# Fitting a minibinder to a bacterial proteophosphoglycan

An arginine sat on a loop at one edge of this site, offering a positive charge beside a hydrophobic patch of helix and strand. It belonged to the target, a proteophosphoglycan from Pseudomonadota, and the binder was a 70-residue helical miniprotein. All the structures and binding effects described here were computed, and none was measured.

Target sequence: MNTNEKKSVPNLAPYNCGDIDISILANGTWTHDGSPITRMSLVKLFAGVLERDEAGDFWLVTPVEKARIFVEDVPFIAVKMEVEGSNKNQIIHFTTNLDDKVSVGIEHPLVFRSRPNGDQAPYIMIRKGLEAITARQVWYELADLFQYKDSQNSASLGVWSNGLFFSYDSNKDL

Starting binder: MSDEFREIARRNRGMWLRFFERLADYDEQADETDDPEVRERLERYMDEDIEEFQEMLREIRELQERAMRQ

Predicted complex (target, then binder):
Amino acid sequence: MNTNEKKSVPNLAPYNCGDIDISILANGTWTHDGSPITRMSLVKLFAGVLERDEAGDFWLVTPVEKARIFVEDVPFIAVKMEVEGSNKNQIIHFTTNLDDKVSVGIEHPLVFRSRPNGDQAPYIMIRKGLEAITARQVWYELADLFQYKDSQNSASLGVWSNGLFFSYDSNKDL
Amino acid sequence: MSDEFREIARRNRGMWLRFFERLADYDEQADETDDPEVRERLERYMDEDIEEFQEMLREIRELQERAMRQ
Repeated sequence: MNTNEKKSVPNLAPYNCGDIDISILANGTWTHDGSPITRMSLVKLFAGVLERDEAGDFWLVTPVEKARIFVEDVPFIAVKMEVEGSNKNQIIHFTTNLDDKVSVGIEHPLVFRSRPNGDQAPYIMIRKGLEAITARQVWYELADLFQYKDSQNSASLGVWSNGLFFSYDSNKDL
Repeated sequence: MSDEFREIARRNRGMWLRFFERLADYDEQADETDDPEVRERLERYMDEDIEEFQEMLREIRELQERAMRQ
């Protein structure tokens, strides 16, 4: 009868369902069993429960269960860039292919690193562990904003946003 | 109250994975059919399922939050 009896606190972590055949390809396409998922509302639903763990694996997670998916590079594509202000007062905004909107700054850092194919590309944090790579045209627009930080003869080429400077070198910004 | 979340989690295990797969299958079938009435019906089923999923997710997260605060 004691429904108020305190059992040892159970693990509230979601049940691990293993792998499901859902993938996010490097071009931003979601697939199930190799077939494209084309309805945007469905892609947004899945992306809304997407998480990345500390080991770097990607999961669709609800409070009751989780299932691992495959992500070839990163789950999002930054398809639009908007800029306000200039120089140290500049703010860079990105919009993803799934209509997430972020401003480059301490919560959404911008980093430059090698893609799986070896080319350098800009990546932007959308939310914890989940990044967007810029589309090619957005990369060109971002490169037009490059300037030297005030250091003389340093190789600190990059962009200002939200009072922070994001360097085009291989050092991390997390 | 905390036992409520655990019971709901136990009863719903596996349901959400099947839900994802069913929606992905509806999406594929809607793309493959030549019959506009079948496509419209599949799209309506998908919209209804998406709304249901979002409502259930919101509810379960609220129960999870209460269980963690107890």

Each variant was built on the running best and compared with it, beginning with the starting design. Substitutions were always in the binder.

## 1. Positions 5 and 27

The first variant changed phenylalanine 5 to threonine and aspartate 27 to methionine. Phe5, in the first helix, had rested on target Leu12 and Pro63. Asp27, in the second, had touched target Ile37 and Leu42 and hydrogen-bonded to the backbone of Thr38 and Arg39.

The pair was predicted to weaken binding greatly. The binder moved, Thr5 lost touch, and Met27 kept only target Leu42. Methionine cannot replace a carboxylate's hydrogen bonds, although losing the phenyl ring may also have mattered.

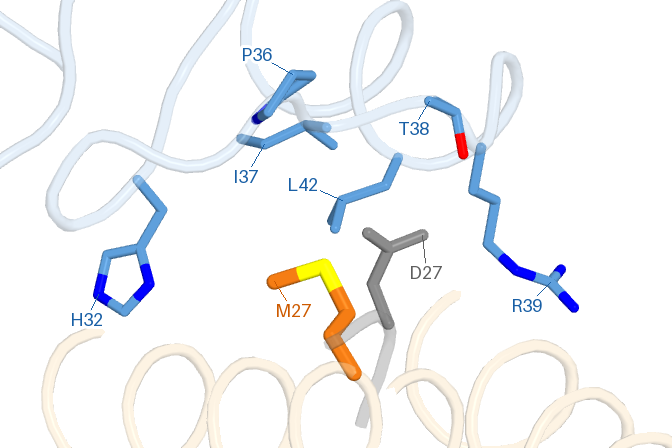
Aspartate 27 to methionine near target Thr38, Arg39 and Leu42, with the old side chain gray, the new one orange and target residues blue. Only one of the repeated predictions is pictured each time, with dashes for its possible hydrogen bonds; a bond that most other predictions lack is treated as absent in the text.

## 2. Positions 5, 27 and 43

Phenylalanine 5 to threonine came with aspartate 27 to glutamine and glutamate 43 to glycine. Phe5 and Asp27 had made the contacts just described, and Glu43, in the third helix, had formed a salt bridge with target Arg39.

This variant scored far below the starting design. It could not be placed reliably on the target, so removing both acids near the arginine was only a plausible explanation.

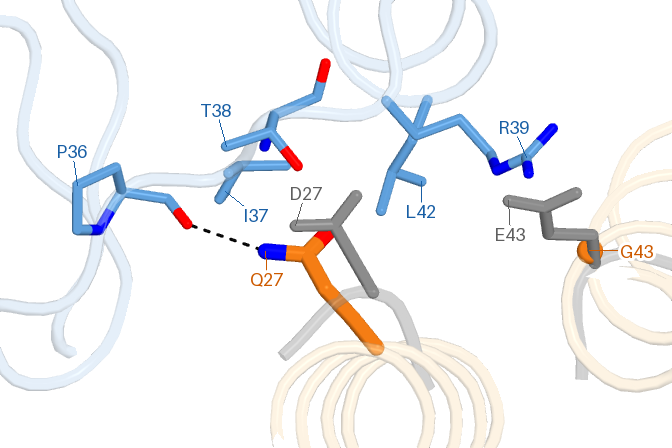
Aspartate 27 to glutamine and glutamate 43 to glycine, with target Thr38, Arg39 and Leu42.

## 3. Positions 16, 17 and 47

The substitutions were tryptophan 16 to leucine, leucine 17 to arginine and aspartate 47 to glutamate. In the second helix, Trp16 had covered target Thr62, Val64 and Glu65, while Leu17 had met target Cys17 and Ile20. Both had backbone hydrogen bonds to target Glu65. Asp47 had no lasting contact.

Together they were predicted to strengthen binding, and all were carried forward. Leu16 lay against target Leu60, Thr62, Glu65 and Lys66, keeping its backbone bond. Arg17 hydrogen-bonded to the backbone of target Cys17 and Asp19, while Glu47 stayed clear. Arginine's donors probably suited that loop's carbonyls, but no substitution was isolated.

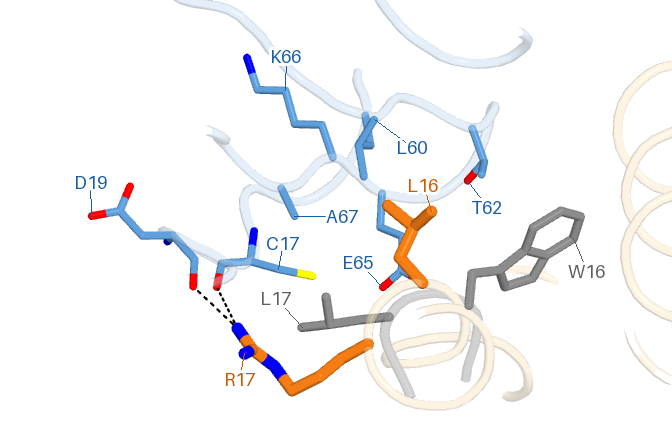
Tryptophan 16 to leucine and leucine 17 to arginine, with target Cys17, Asp19, Leu60 and Glu65.

## 4. Positions 16, 21 and 30

Next came leucine 16 to valine, glutamate 21 to aspartate and alanine 30 to lysine. Leu16 had spanned the target strands, Glu21 had touched target Ile20 and His32, and Ala30 had grazed target Arg39.

Predicted binding weakened sharply. Val16 no longer reached target Leu60 or Lys66, Asp21 hydrogen-bonded to target His32, and Lys30 brought positive charge near target Arg39. Valine's shorter reach and poor fit to helices were possible causes, as was repulsion.

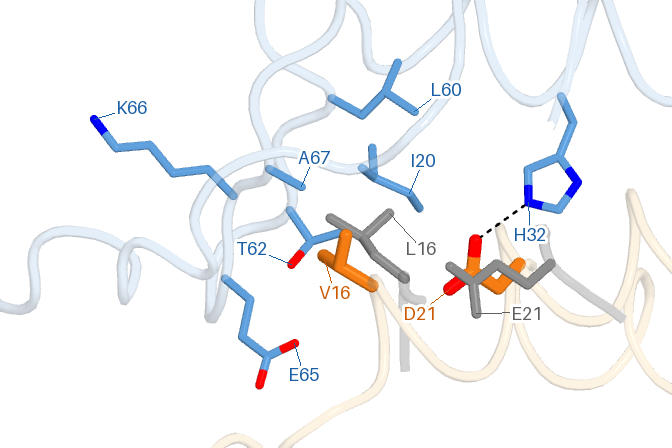
Leucine 16 to valine and glutamate 21 to aspartate, with target Ile20, His32, Thr62 and Glu65.

## 5. Positions 28 and 53

Glutamate 28 to aspartate was paired with phenylalanine 53 to arginine. Glu28 had hydrogen-bonded to target Ser35, and Phe53, in the third helix, had leaned on target Leu45.

The pair scored far below the running best. Neither new residue held a contact. Aspartate was probably too short, and arginine's charge ill suited to a hydrophobic patch.

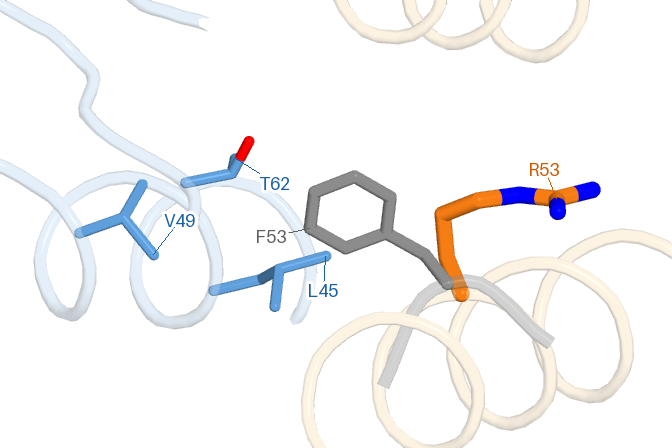
Phenylalanine 53 to arginine beside target Leu45, Val49 and Thr62.

## 6. Positions 27, 31 and 68

This variant combined aspartate 27 to tyrosine, aspartate 31 to leucine and methionine 68 to leucine. Both aspartates had hydrogen-bonded to target Thr38 and formed salt bridges with target Arg39. Met68, near the binder's end, had brushed target Val9 and Leu12.

Binding was predicted to be much weaker. Leu68 settled on target Leu12, but Tyr27 and Leu31 were disengaged, suggesting that bulk could not replace negative charge at the arginine loop.

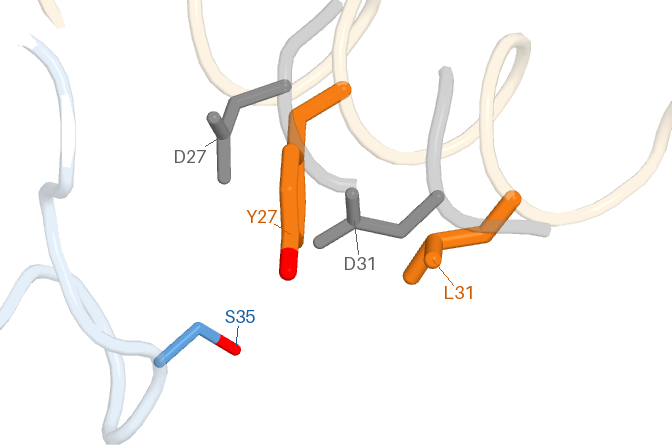
Aspartate 27 to tyrosine and aspartate 31 to leucine, with target Ser35 and the old binder overlaid on the new pose.

## 7. Positions 13 and 16

Arginine 13 to tyrosine accompanied leucine 16 to tyrosine. Arg13, in the loop after the first helix, had lain on target Tyr15, and Leu16 on the target strands.

The variant fell far below the running best. Both tyrosines merely skimmed the target, the binder shifted, and its Gly14 lost a backbone bond to target Glu65. The rings may have fitted this turn poorly, though either could have been responsible.

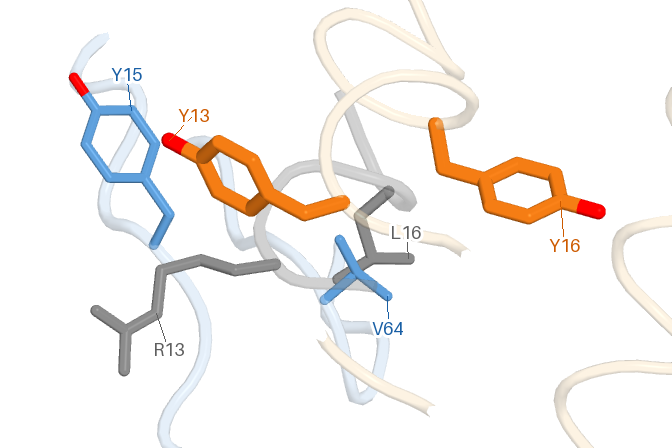
Leucine 16 to tyrosine and arginine 13 to tyrosine near target Tyr15 and Val64, with the old binder overlaid on the new pose.

## 8. Positions 20 and 60

The changes were phenylalanine 20 to leucine and isoleucine 60 to leucine. Phe20 had sat centrally among target Ile22, Leu45, Phe46, Val49 and Leu60. Ile60, in the third helix, had touched target Pro63 and Val64.

This pair scored above the running best and was kept. Leu20 nestled against target Ile20, Ile22, Phe46 and Leu60, while the binder's Leu60 retained its predecessor's partners. Binder Leu23 now reached target Phe46, and binder Phe53 reached target Thr62. A smaller central residue may have let its neighbours seat better, although position 60 could also have contributed.

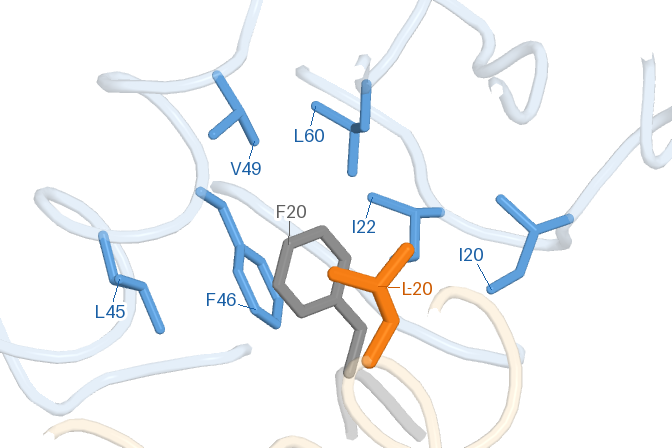
Phenylalanine 20 to leucine among target Ile20, Ile22, Phe46 and Leu60.

## 9. Positions 9, 34 and 62

Alanine 9 to methionine came with aspartate 34 to glycine and glutamate 62 to glycine. Only Ala9, in the first helix, had touched the target, at Val64.

These substitutions were predicted to weaken binding. Met9 still met target Val64, but binder Phe5 lost it, perhaps through crowding. The glycines made no contacts and might have loosened the fold.

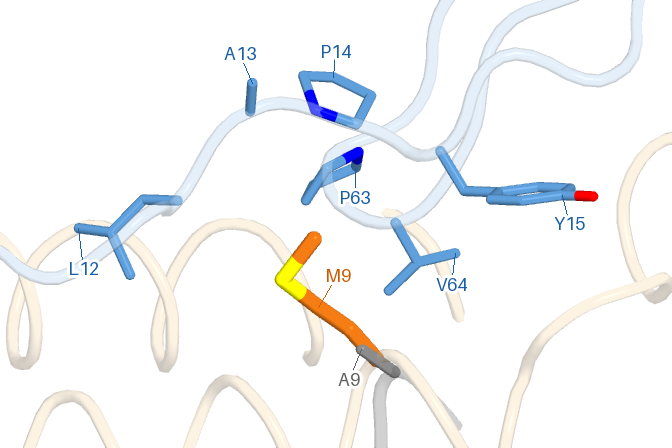
Alanine 9 to methionine near target Leu12, Pro63 and Val64.

## 10. Positions 16, 30 and 43

Here the substitutions were leucine 16 to tryptophan, alanine 30 to arginine and glutamate 43 to aspartate. Leu16 had touched target Thr62, Glu65 and Lys66. Ala30 had skirted target Arg39, and Glu43 had formed a salt bridge with it.

The variant scored about level with the running best, which was retained. In a shifted pose, Trp16 reached target Leu45, Phe46, Val49 and Leu60, and Asp43 kept the salt bridge. Arg30 approached target Arg39, so either positive charge there was tolerable or the extra packing offset it.

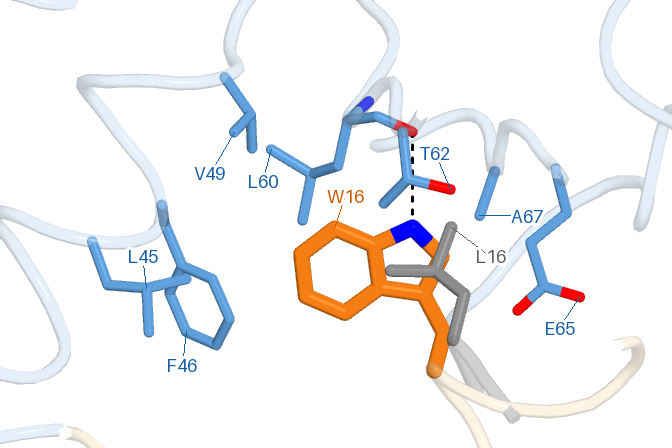
Leucine 16 to tryptophan with target Leu45, Phe46, Val49 and Leu60.

## 11. Positions 27, 30 and 60

Aspartate 27 to asparagine joined alanine 30 to threonine and leucine 60 to valine. Asp27 had gripped the target's arginine loop, with Ala30 at its fringe, and binder Leu60 had touched target Pro63 and Val64.

A large loss of binding was predicted. The binder moved, Asn27 and Thr30 made no stable contacts, and Val60 kept only target Pro63. Asparagine nearly matches aspartate in shape, pointing to charge, although the two new branched residues could also have strained their helices.

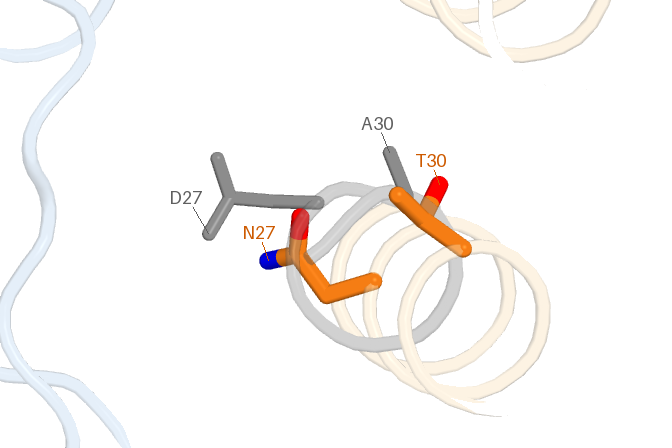
Aspartate 27 to asparagine and alanine 30 to threonine, with the old binder overlaid on the new pose and no target residue close enough to draw.

## 12. Positions 9 and 13

Alanine 9 to methionine was combined with arginine 13 to lysine. The old residues had touched target Val64 and Tyr15, respectively.

The combination scored below the running best. Lys13 kept target Tyr15 and Met9 added target Leu12, yet binder Phe5 again lost target Val64, consistent with crowding.

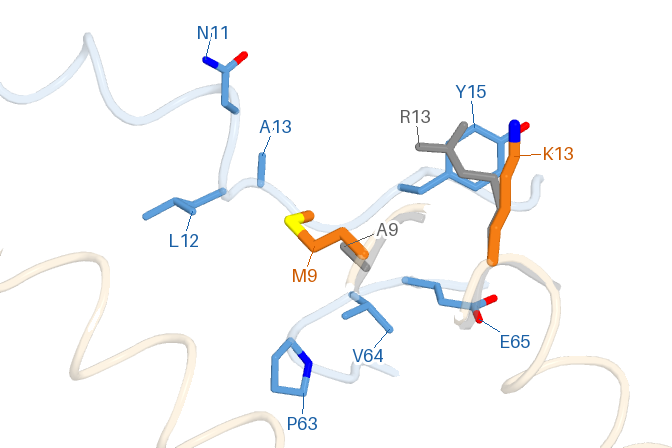
Alanine 9 to methionine and arginine 13 to lysine, with target Leu12, Tyr15 and Val64.

## 13. Positions 9 and 34

This variant paired alanine 9 to methionine with aspartate 34 to glycine. Ala9 had met target Val64, while Asp34 lay in a loop clear of the target.

Predicted binding weakened. Met9 held target Val64, but binder Phe5 lost both that residue and target Pro63. Though never tested alone, methionine was common to all three such setbacks and was their likeliest cause.

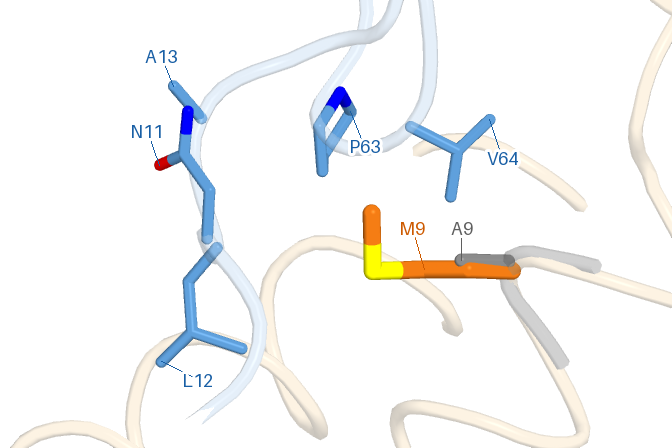
Alanine 9 to methionine beside target Leu12, Pro63 and Val64.

## 14. Positions 1 and 50

Methionine 1 to leucine accompanied isoleucine 50 to glutamate. Met1 had no lasting contact, whereas Ile50, in the third helix, had covered target Ser41, Leu42 and Leu45.

The pair was predicted to weaken binding. Leu1 stayed clear. Glu50 hydrogen-bonded to target Ser41 and formed a salt bridge with target Arg39, but binder Asp27 lost its own bridge. The new acid apparently competed for the arginine while giving up packing against target Leu42.

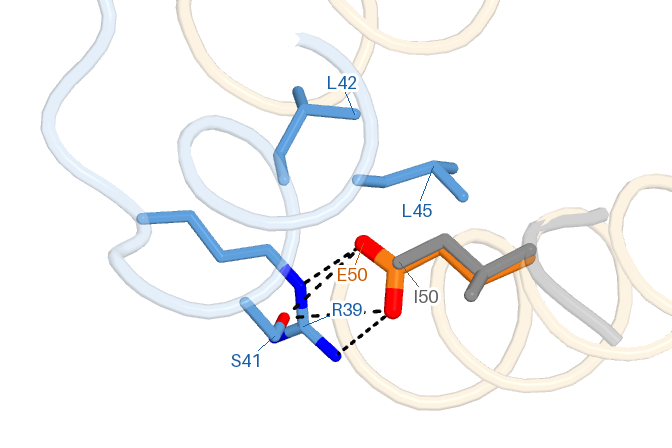
Isoleucine 50 to glutamate with target Arg39, Ser41, Leu42 and Leu45.

## 15. Positions 25 and 46

Aspartate 25 to arginine came with methionine 46 to alanine. Asp25 had glanced off target His32, and Met46 had lain against target Arg39.

The variant scored about the same as the running best and was not kept. The binder shifted, Arg25 made no steady contact, and Ala46 hardly reached the arginine. Neither original side chain seemed essential.

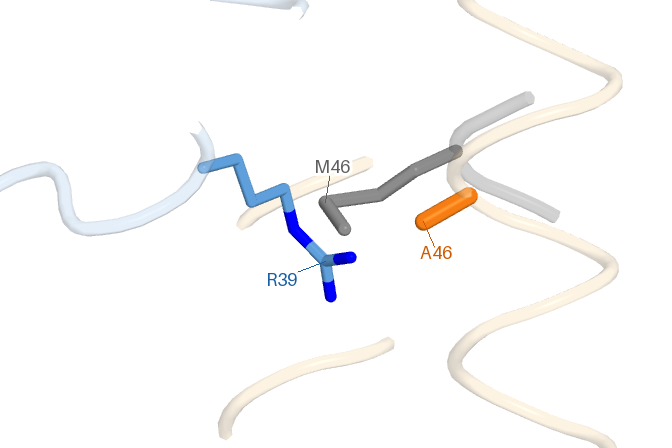
Methionine 46 to alanine beside target Arg39.

## The resulting design

The best design was variant 8, carrying Leu16, Arg17, Leu20, Glu47 and Leu60. It scored far above the start, with a confidently modelled interface in which Glu47 now hydrogen-bonded to target Ser41.

Final binder: MSDEFREIARRNRGMLRRFLERLADYDEQADETDDPEVRERLERYMEEDIEEFQEMLRELRELQERAMRQ

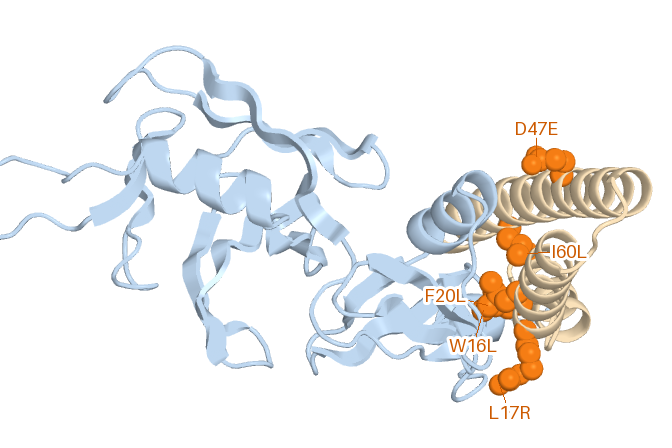
The final complex, with the target pale blue, the binder pale orange and side chains that differ from the start as orange spheres.

## What this target wanted

Because substitutions came in groups, these preferences were inferred. The predictions favored acids at binder positions 27, 31 and 43, facing target Thr38 and Arg39. Every variant that replaced Asp27 scored far lower.

Over the central patch, they favored hydrophobic residues: leucine at binder positions 16 and 20, supported by Leu23, Ile50 and Phe53. Tryptophan was tolerated at 16, whereas variants with valine or tyrosine there fared badly. At the margins, they favored binder Arg17 bonding to the target backbone, and Phe5, a small Ala9 and Leu60 around target Pro63 and Val64.

The changes to avoid, by these predictions, were removing the charge at binder position 27, adding charge at 50 or 53, and crowding position 9.